# Side-chain swaps in a minibinder against acetaldehyde dehydrogenase

The starting design was a 65-residue minibinder that laid two helices across a mostly loop-built surface of a bacterial acetaldehyde dehydrogenase. All structures and binding outcomes here were predicted by computation, and none was measured.

Target sequence, possibly one domain of the enzyme: MVERVLATNAALETIGRLRNKHGPLMFHQSGGCSYGSAPMCHLDREFTLGRNDIRLGEIGGCPVYMDADQFENYRHVQLTIDVAVGHGSAFSMETPEGLRFLMRSRNLTNEEEAALKNAEQSDGARTRHEGERING

Starting design: SAEEFERIGIDALFLIDQGERLSNAIADGDLSEETERILTAILIRLVATLGEKLAGAIARDRAAQ

On the binder's first helix, F14 rested among target M40, H42, F47 and F91. Binder D11 hydrogen-bonded to target S89 and the backbone of A90, while binder Q18 and R21 bonded to the backbone of target T48. Binder L15 leaned on target F91, as did L46 and T49 from the second helix. Salt bridges joined binder R21 to target D53, binder D28 and D30 to target R51, and binder R45 to target E46.

Each round made one or more swaps in the working design, meaning the best binder up to that point.

1. The swap L46R replaced a second-helix leucine that lay against target F91. The variant scored far above the start and became the working design. Arginine kept the contact with F91 and showed no new partner, so the contacts alone did not explain the gain. Its long hydrocarbon stem may have stood in for leucine while bringing a positive charge near the acidic target E46.

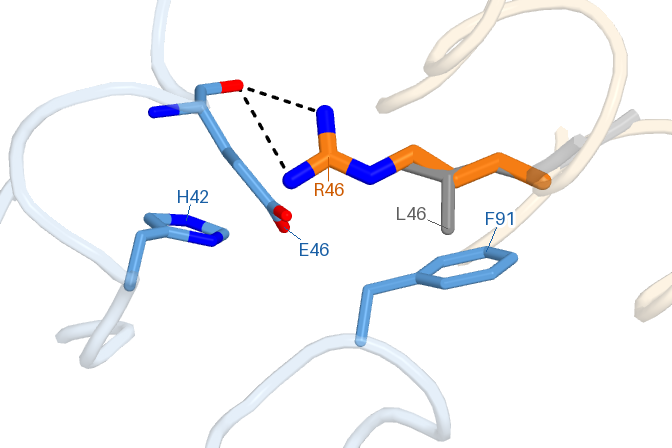
Binder swap L46R with target H42, E46 and F91, showing the old side chain in gray, the new one in orange and target residues in blue. In every panel, a dashed line is a polar contact in that particular model; the description keeps to bonds found in a majority of the models.

2. One helical turn away, I42Y put tyrosine in place of an isoleucine touching target E46. This was predicted to be severely damaging and was dropped. Tyrosine still met E46, and binder D30 gained a salt bridge to target R51, but binder R7 and R21 lost touch with target G88 and F47, respectively. The ring was probably too bulky for this spot and may have shifted the binder.

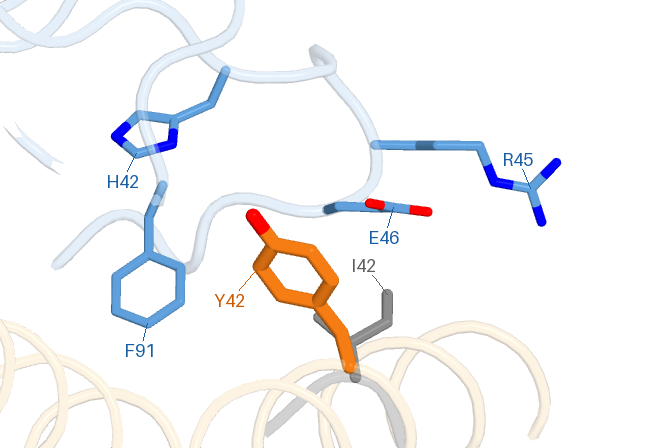
Binder swap I42Y with target H42, R45, E46 and F91.

3. D11G removed the side chain that hydrogen-bonded to target S89 and the A90 backbone and rested against S89 and F91. It scored below the working design. Glycine only grazed target A90 and F91. Binder K53 also left A90, and binder R7 moved from target G88 to H87. The likely cost was the carboxylate's hold on this loop, and glycine may have loosened the helix too.

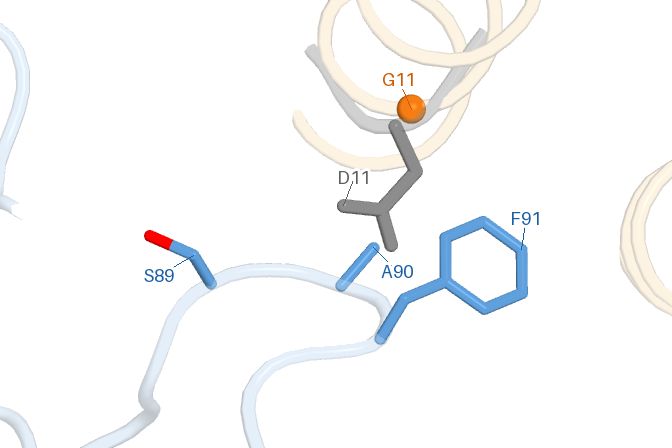
Binder swap D11G beside target S89, A90 and F91.

4. L13F enlarged a first-helix residue that had no lasting contact with the target. The result was about level with the working design, which kept its leucine. Phenylalanine found no regular partner either, so its extra surface apparently went unused.

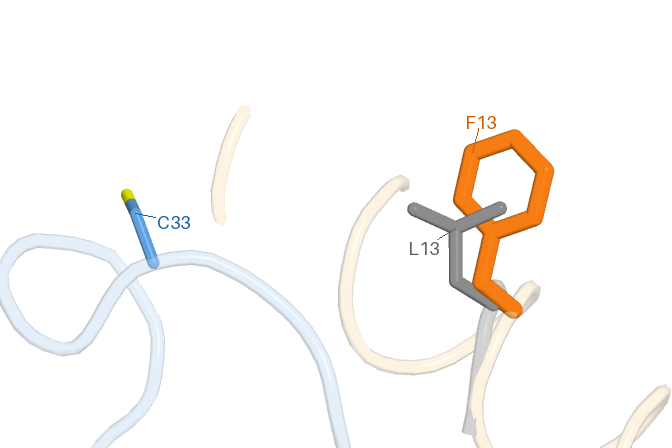
Binder swap L13F with target C33.

5. Near the end of the first helix, D28S changed an aspartate that, in the working design, only brushed target R51. The swap was predicted to be tolerated, with no real gain, and was not kept. Serine made similarly faint contact, suggesting that the charge at this position had been contributing little.

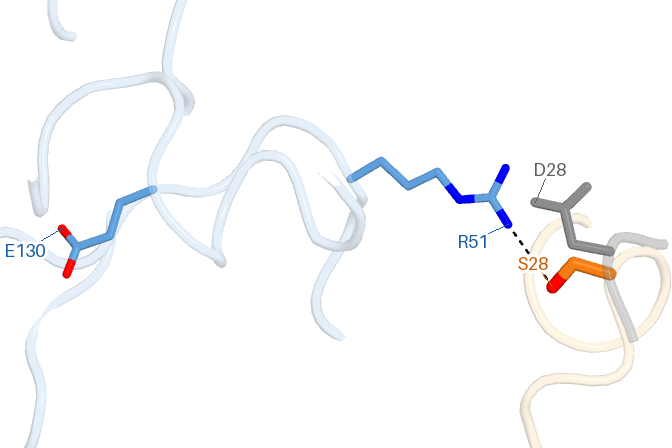
Binder swap D28S with target R51 and E130.

6. This round combined I42L, at the residue touching target E46, with R46V, at the residue touching target F91. Together they scored far below the working design. The binder could not be placed reliably, leaving no new contacts to interpret. Valine lacks arginine's reach and charge and is less comfortable in a helix, but its effect could not be separated from that of the leucine.

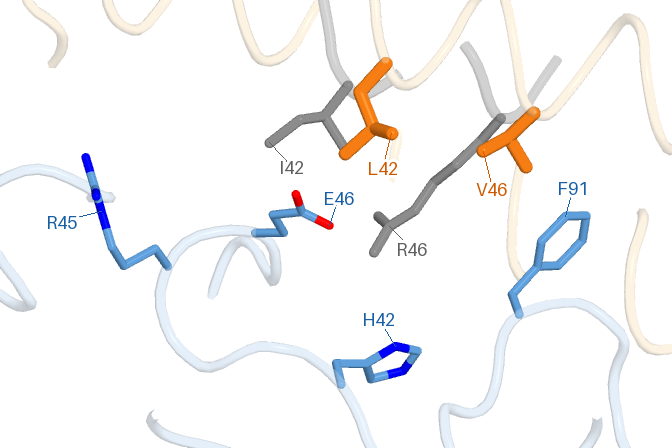
Binder swaps R46V and I42L with target H42, R45, E46 and F91.

7. I42T exchanged the isoleucine against target E46 for a smaller, polar residue with similar branching. It was predicted to be highly advantageous and was carried forward. Threonine stayed against E46, binder L39 reached target T48, and binder R46 gained a hydrogen bond to target H42, although binder R21 lost contact with target F47. Set beside the tyrosine result, this suggested that a compact side chain let its neighbors settle closer. A hydroxyl may also have suited the charged surroundings better than hydrocarbon did.

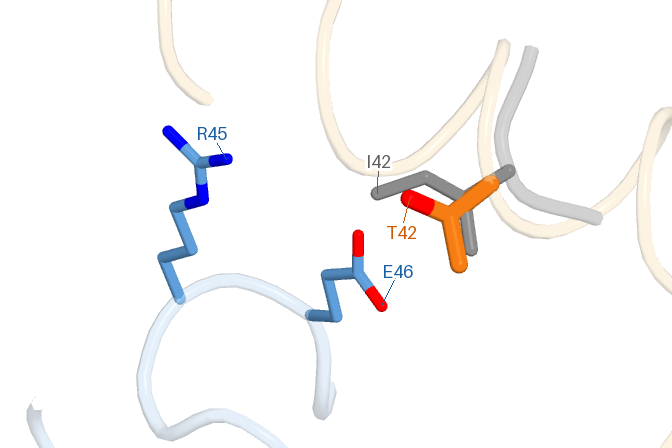
Binder swap I42T with target R45 and E46.

8. L13K and R46V came as a pair. By now binder L13 touched target Y35, while binder R46 lay on target F91 and hydrogen-bonded to target H42 and the E46 backbone. The pair was predicted to be severely damaging, and no dependable binding arrangement emerged. Valine could not supply arginine's hydrogen bonds, and its presence in round 6 as well made it the likelier cause. It was never tried alone, however, and lysine beside target Y35 may have added to the loss.

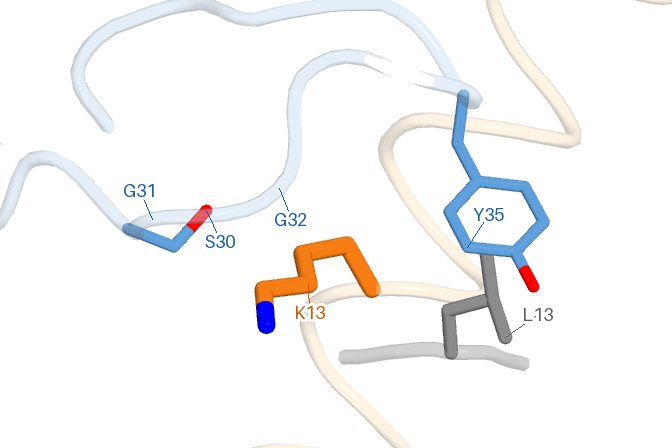
Binder swap L13K with target S30, G31, G32 and Y35.

9. I10N altered a residue resting on target Y35, and T35D altered a second-helix residue with no regular target partner. The variant scored above the working design and replaced it. Binder D35 formed a salt bridge with target R45. Binder N10 stayed against target Y35, which also gained contact with binder F14 and D17, including a hydrogen bond from D17. Either the new charge pair or the closer fit around the tyrosine could have accounted for the gain, since neither swap was tested alone.

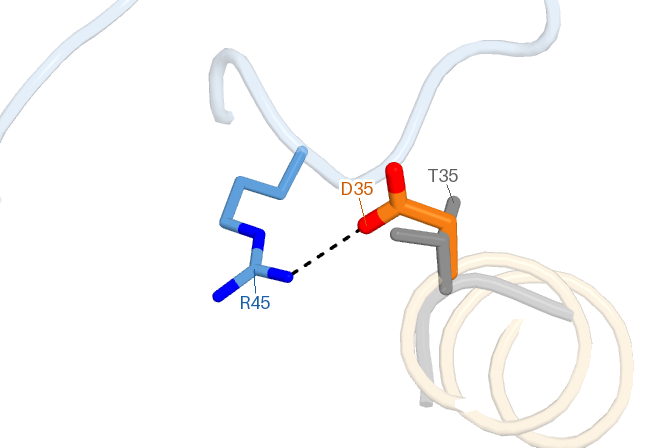
Binder swap T35D with target R45.

10. In the loop between the helices, D30E lengthened an acid that formed a salt bridge with target R51. It scored about the same as the working design, so aspartate stayed. Glutamate preserved the bridge, though binder D28 no longer lay snugly against R51. The flexible target arginine could probably accommodate an acid of either length.

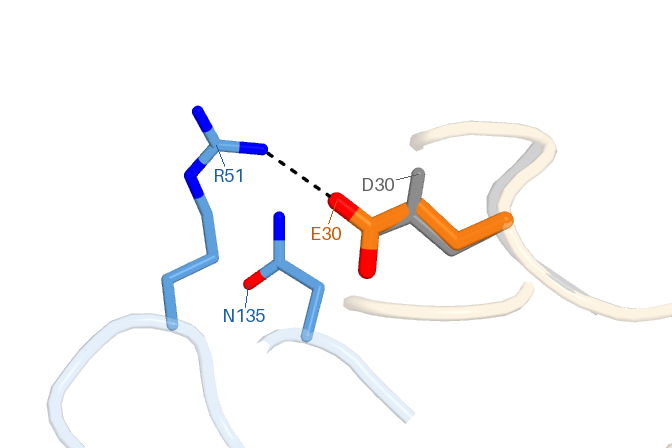
Binder swap D30E with target R51 and N135.

11. D11N and Q18R changed polar residues along the first helix. Binder D11 had held the target loop from S89 to F91, and binder Q18 had touched target F47 and T48 and bonded to the T48 backbone. The variant scored far below the working design. It was modelled in a different position, with binder N11 bonding to target H22 and touching L43, and binder R18 bonding to the target A90 backbone beside F91 and T95. Losing a negative charge and adding a long positive side chain may have disrupted the original hydrogen bonds, and the new ones did not compensate.

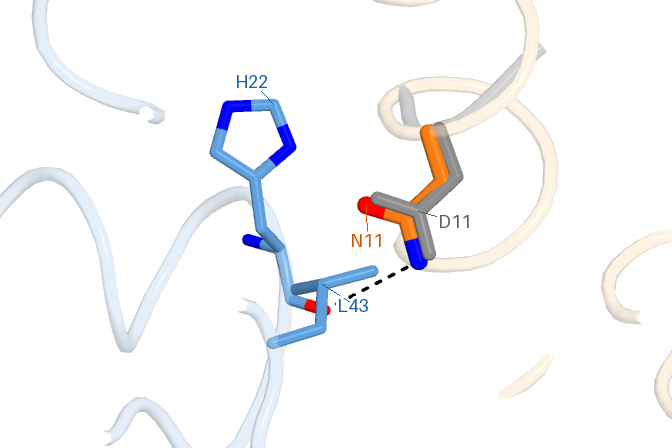
Binder swap D11N with target H22 and L43, with the old binder laid onto the new pose.

12. R7F replaced an arginine that touched and hydrogen-bonded to target H87. It was predicted to be tolerated but was not adopted. Phenylalanine lay against H87 without the hydrogen bond, so either that bond was worth little or contact between the rings made up for it.

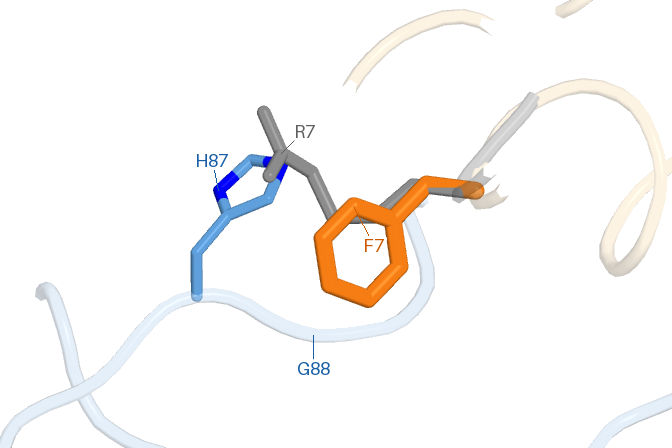
Binder swap R7F with target H87 and G88.

13. E34N neutralized an acid paired with target R45, while R46D reversed the charge of the residue that bonded to target H42 and the E46 backbone and touched F91. The combination scored below the working design. Binder N34 had no consistent partner, and binder D46 retained only target F91. Binder D17, Q18 and R21 also lost close packing with target Y35, T48 and F47, respectively. A short acid near target E46 was plausibly unfavorable, but the missing salt bridge could also have contributed.

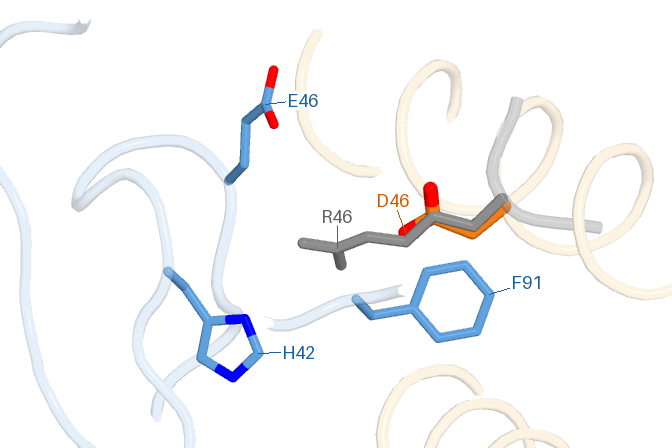
Binder swap R46D with target H42, E46 and F91.

14. D11N, at the residue holding target S89, A90 and F91, was paired with L39I, at a leucine lying across target E46, F47 and T48. The prediction was that they were highly damaging, and the binder had no trustworthy placement. Although both swaps roughly preserved size, one removed a charge and the other moved a branch point toward the backbone. Rounds 3 and 11 also pointed to a need for aspartate at position 11, but the share due to isoleucine remained unknown.

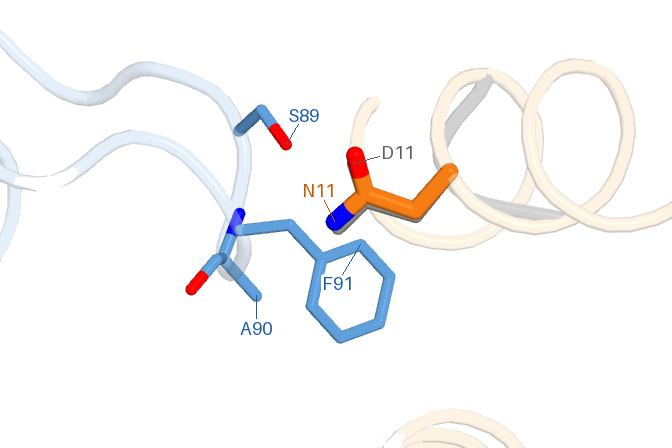
Binder swap D11N with target S89, A90 and F91, with the variant laid onto the earlier design's pose.

15. R7M put methionine in place of the arginine bonded to target H87. The variant scored on a par with the working design and was not kept. Methionine touched target H87 and G88, while binder L13 and D28 eased away from target Y35 and R51, respectively. Like round 12, this suggested that position 7 did not need a positive charge.

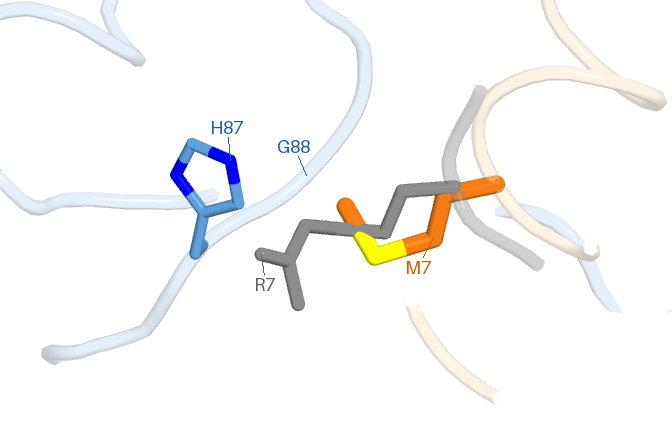
Binder swap R7M with target H87 and G88.

16. K53M changed a second-helix lysine that leaned on target A90. It was predicted to be tolerated, without benefit, and lysine stayed. Methionine made the same contact, which probably depended on the nonpolar length of the side chain more than on its tip.

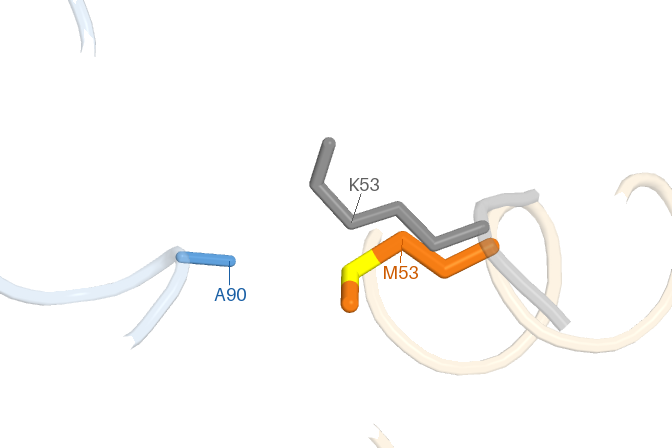
Binder swap K53M with target A90.

17. R21Q and D28Q each replaced a charged residue with glutamine. Binder R21 had touched target F47 and T48, bonded to the T48 backbone and paired with target D53, while binder D28 by now paired with target R51. The variant scored far below the working design, and its position on the target was too uncertain to read. Since D28S had been tolerated, losing arginine seemed the likelier cause, though that earlier swap was made when D28 had only a faint contact.

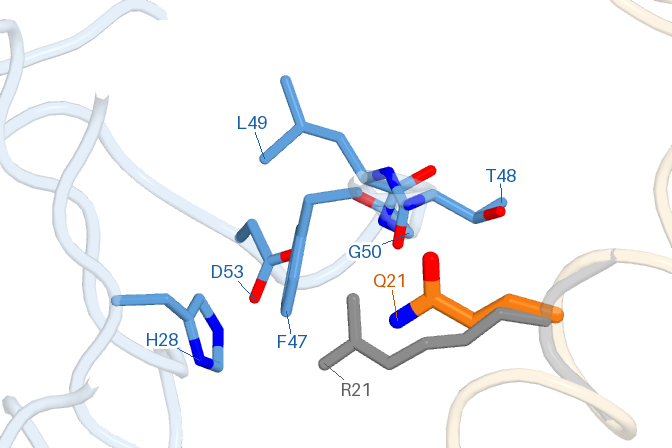
Binder swap R21Q with target H28, F47, T48, L49, G50 and D53, with the variant laid onto the earlier design's pose.

18. L39F put an aromatic ring in place of the leucine spanning target E46, F47 and T48. It was predicted to be severely damaging. Phenylalanine gave up those contacts and met target R45, which lost its contact with binder I38. The larger, stiffer side chain probably could not fit the space that leucine had filled.

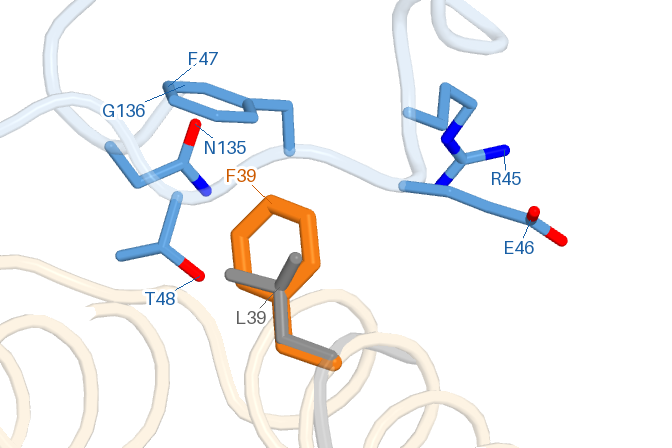
Binder swap L39F with target R45, E46, F47, T48, N135 and G136.

The best design overall was the one from round 9. It carried I10N, T35D, I42T and L46R and scored far above the start, with a confidently predicted interface.

Final design: SAEEFERIGNDALFLIDQGERLSNAIADGDLSEEDERILTATLIRRVATLGEKLAGAIARDRAAQ

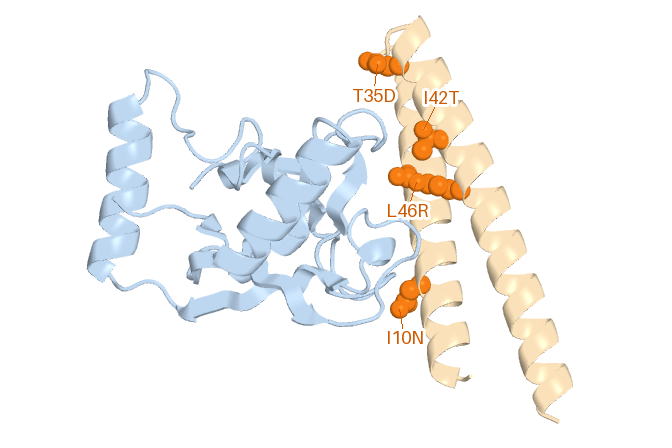
The whole final complex, with the target in pale blue, the binder in pale orange and side chains that differ from the start as orange spheres.

Against this target, the predictions favored a nonpolar center bordered by well-matched polar groups. Binder F14 sat among target Y35, M40, H42, F47 and F91, with binder L15 and T49 also covering F91, although none of these binder residues was varied. The clearest preferences were for aspartate at binder position 11 to hold target S89 and A90, leucine at 39 against target E46 to T48, a small polar threonine at 42 beside target E46, and arginine at 46 to lie on target F91 and bond to H42 and the E46 backbone.

Paired swaps gave less direct support for binder Q18 and R21 along target T48, for binder N10 beside target Y35, and for acids at binder positions 34 and 35 facing target R45. Binder positions 7, 13, 28, 30 and 53 accepted the single swaps tried without predicted gain. The predictions argued against aromatic bulk at binder positions 39 and 42, against removing the carboxylate at 11, and against combinations that traded the arginine at 21 or 46 for a shorter side chain.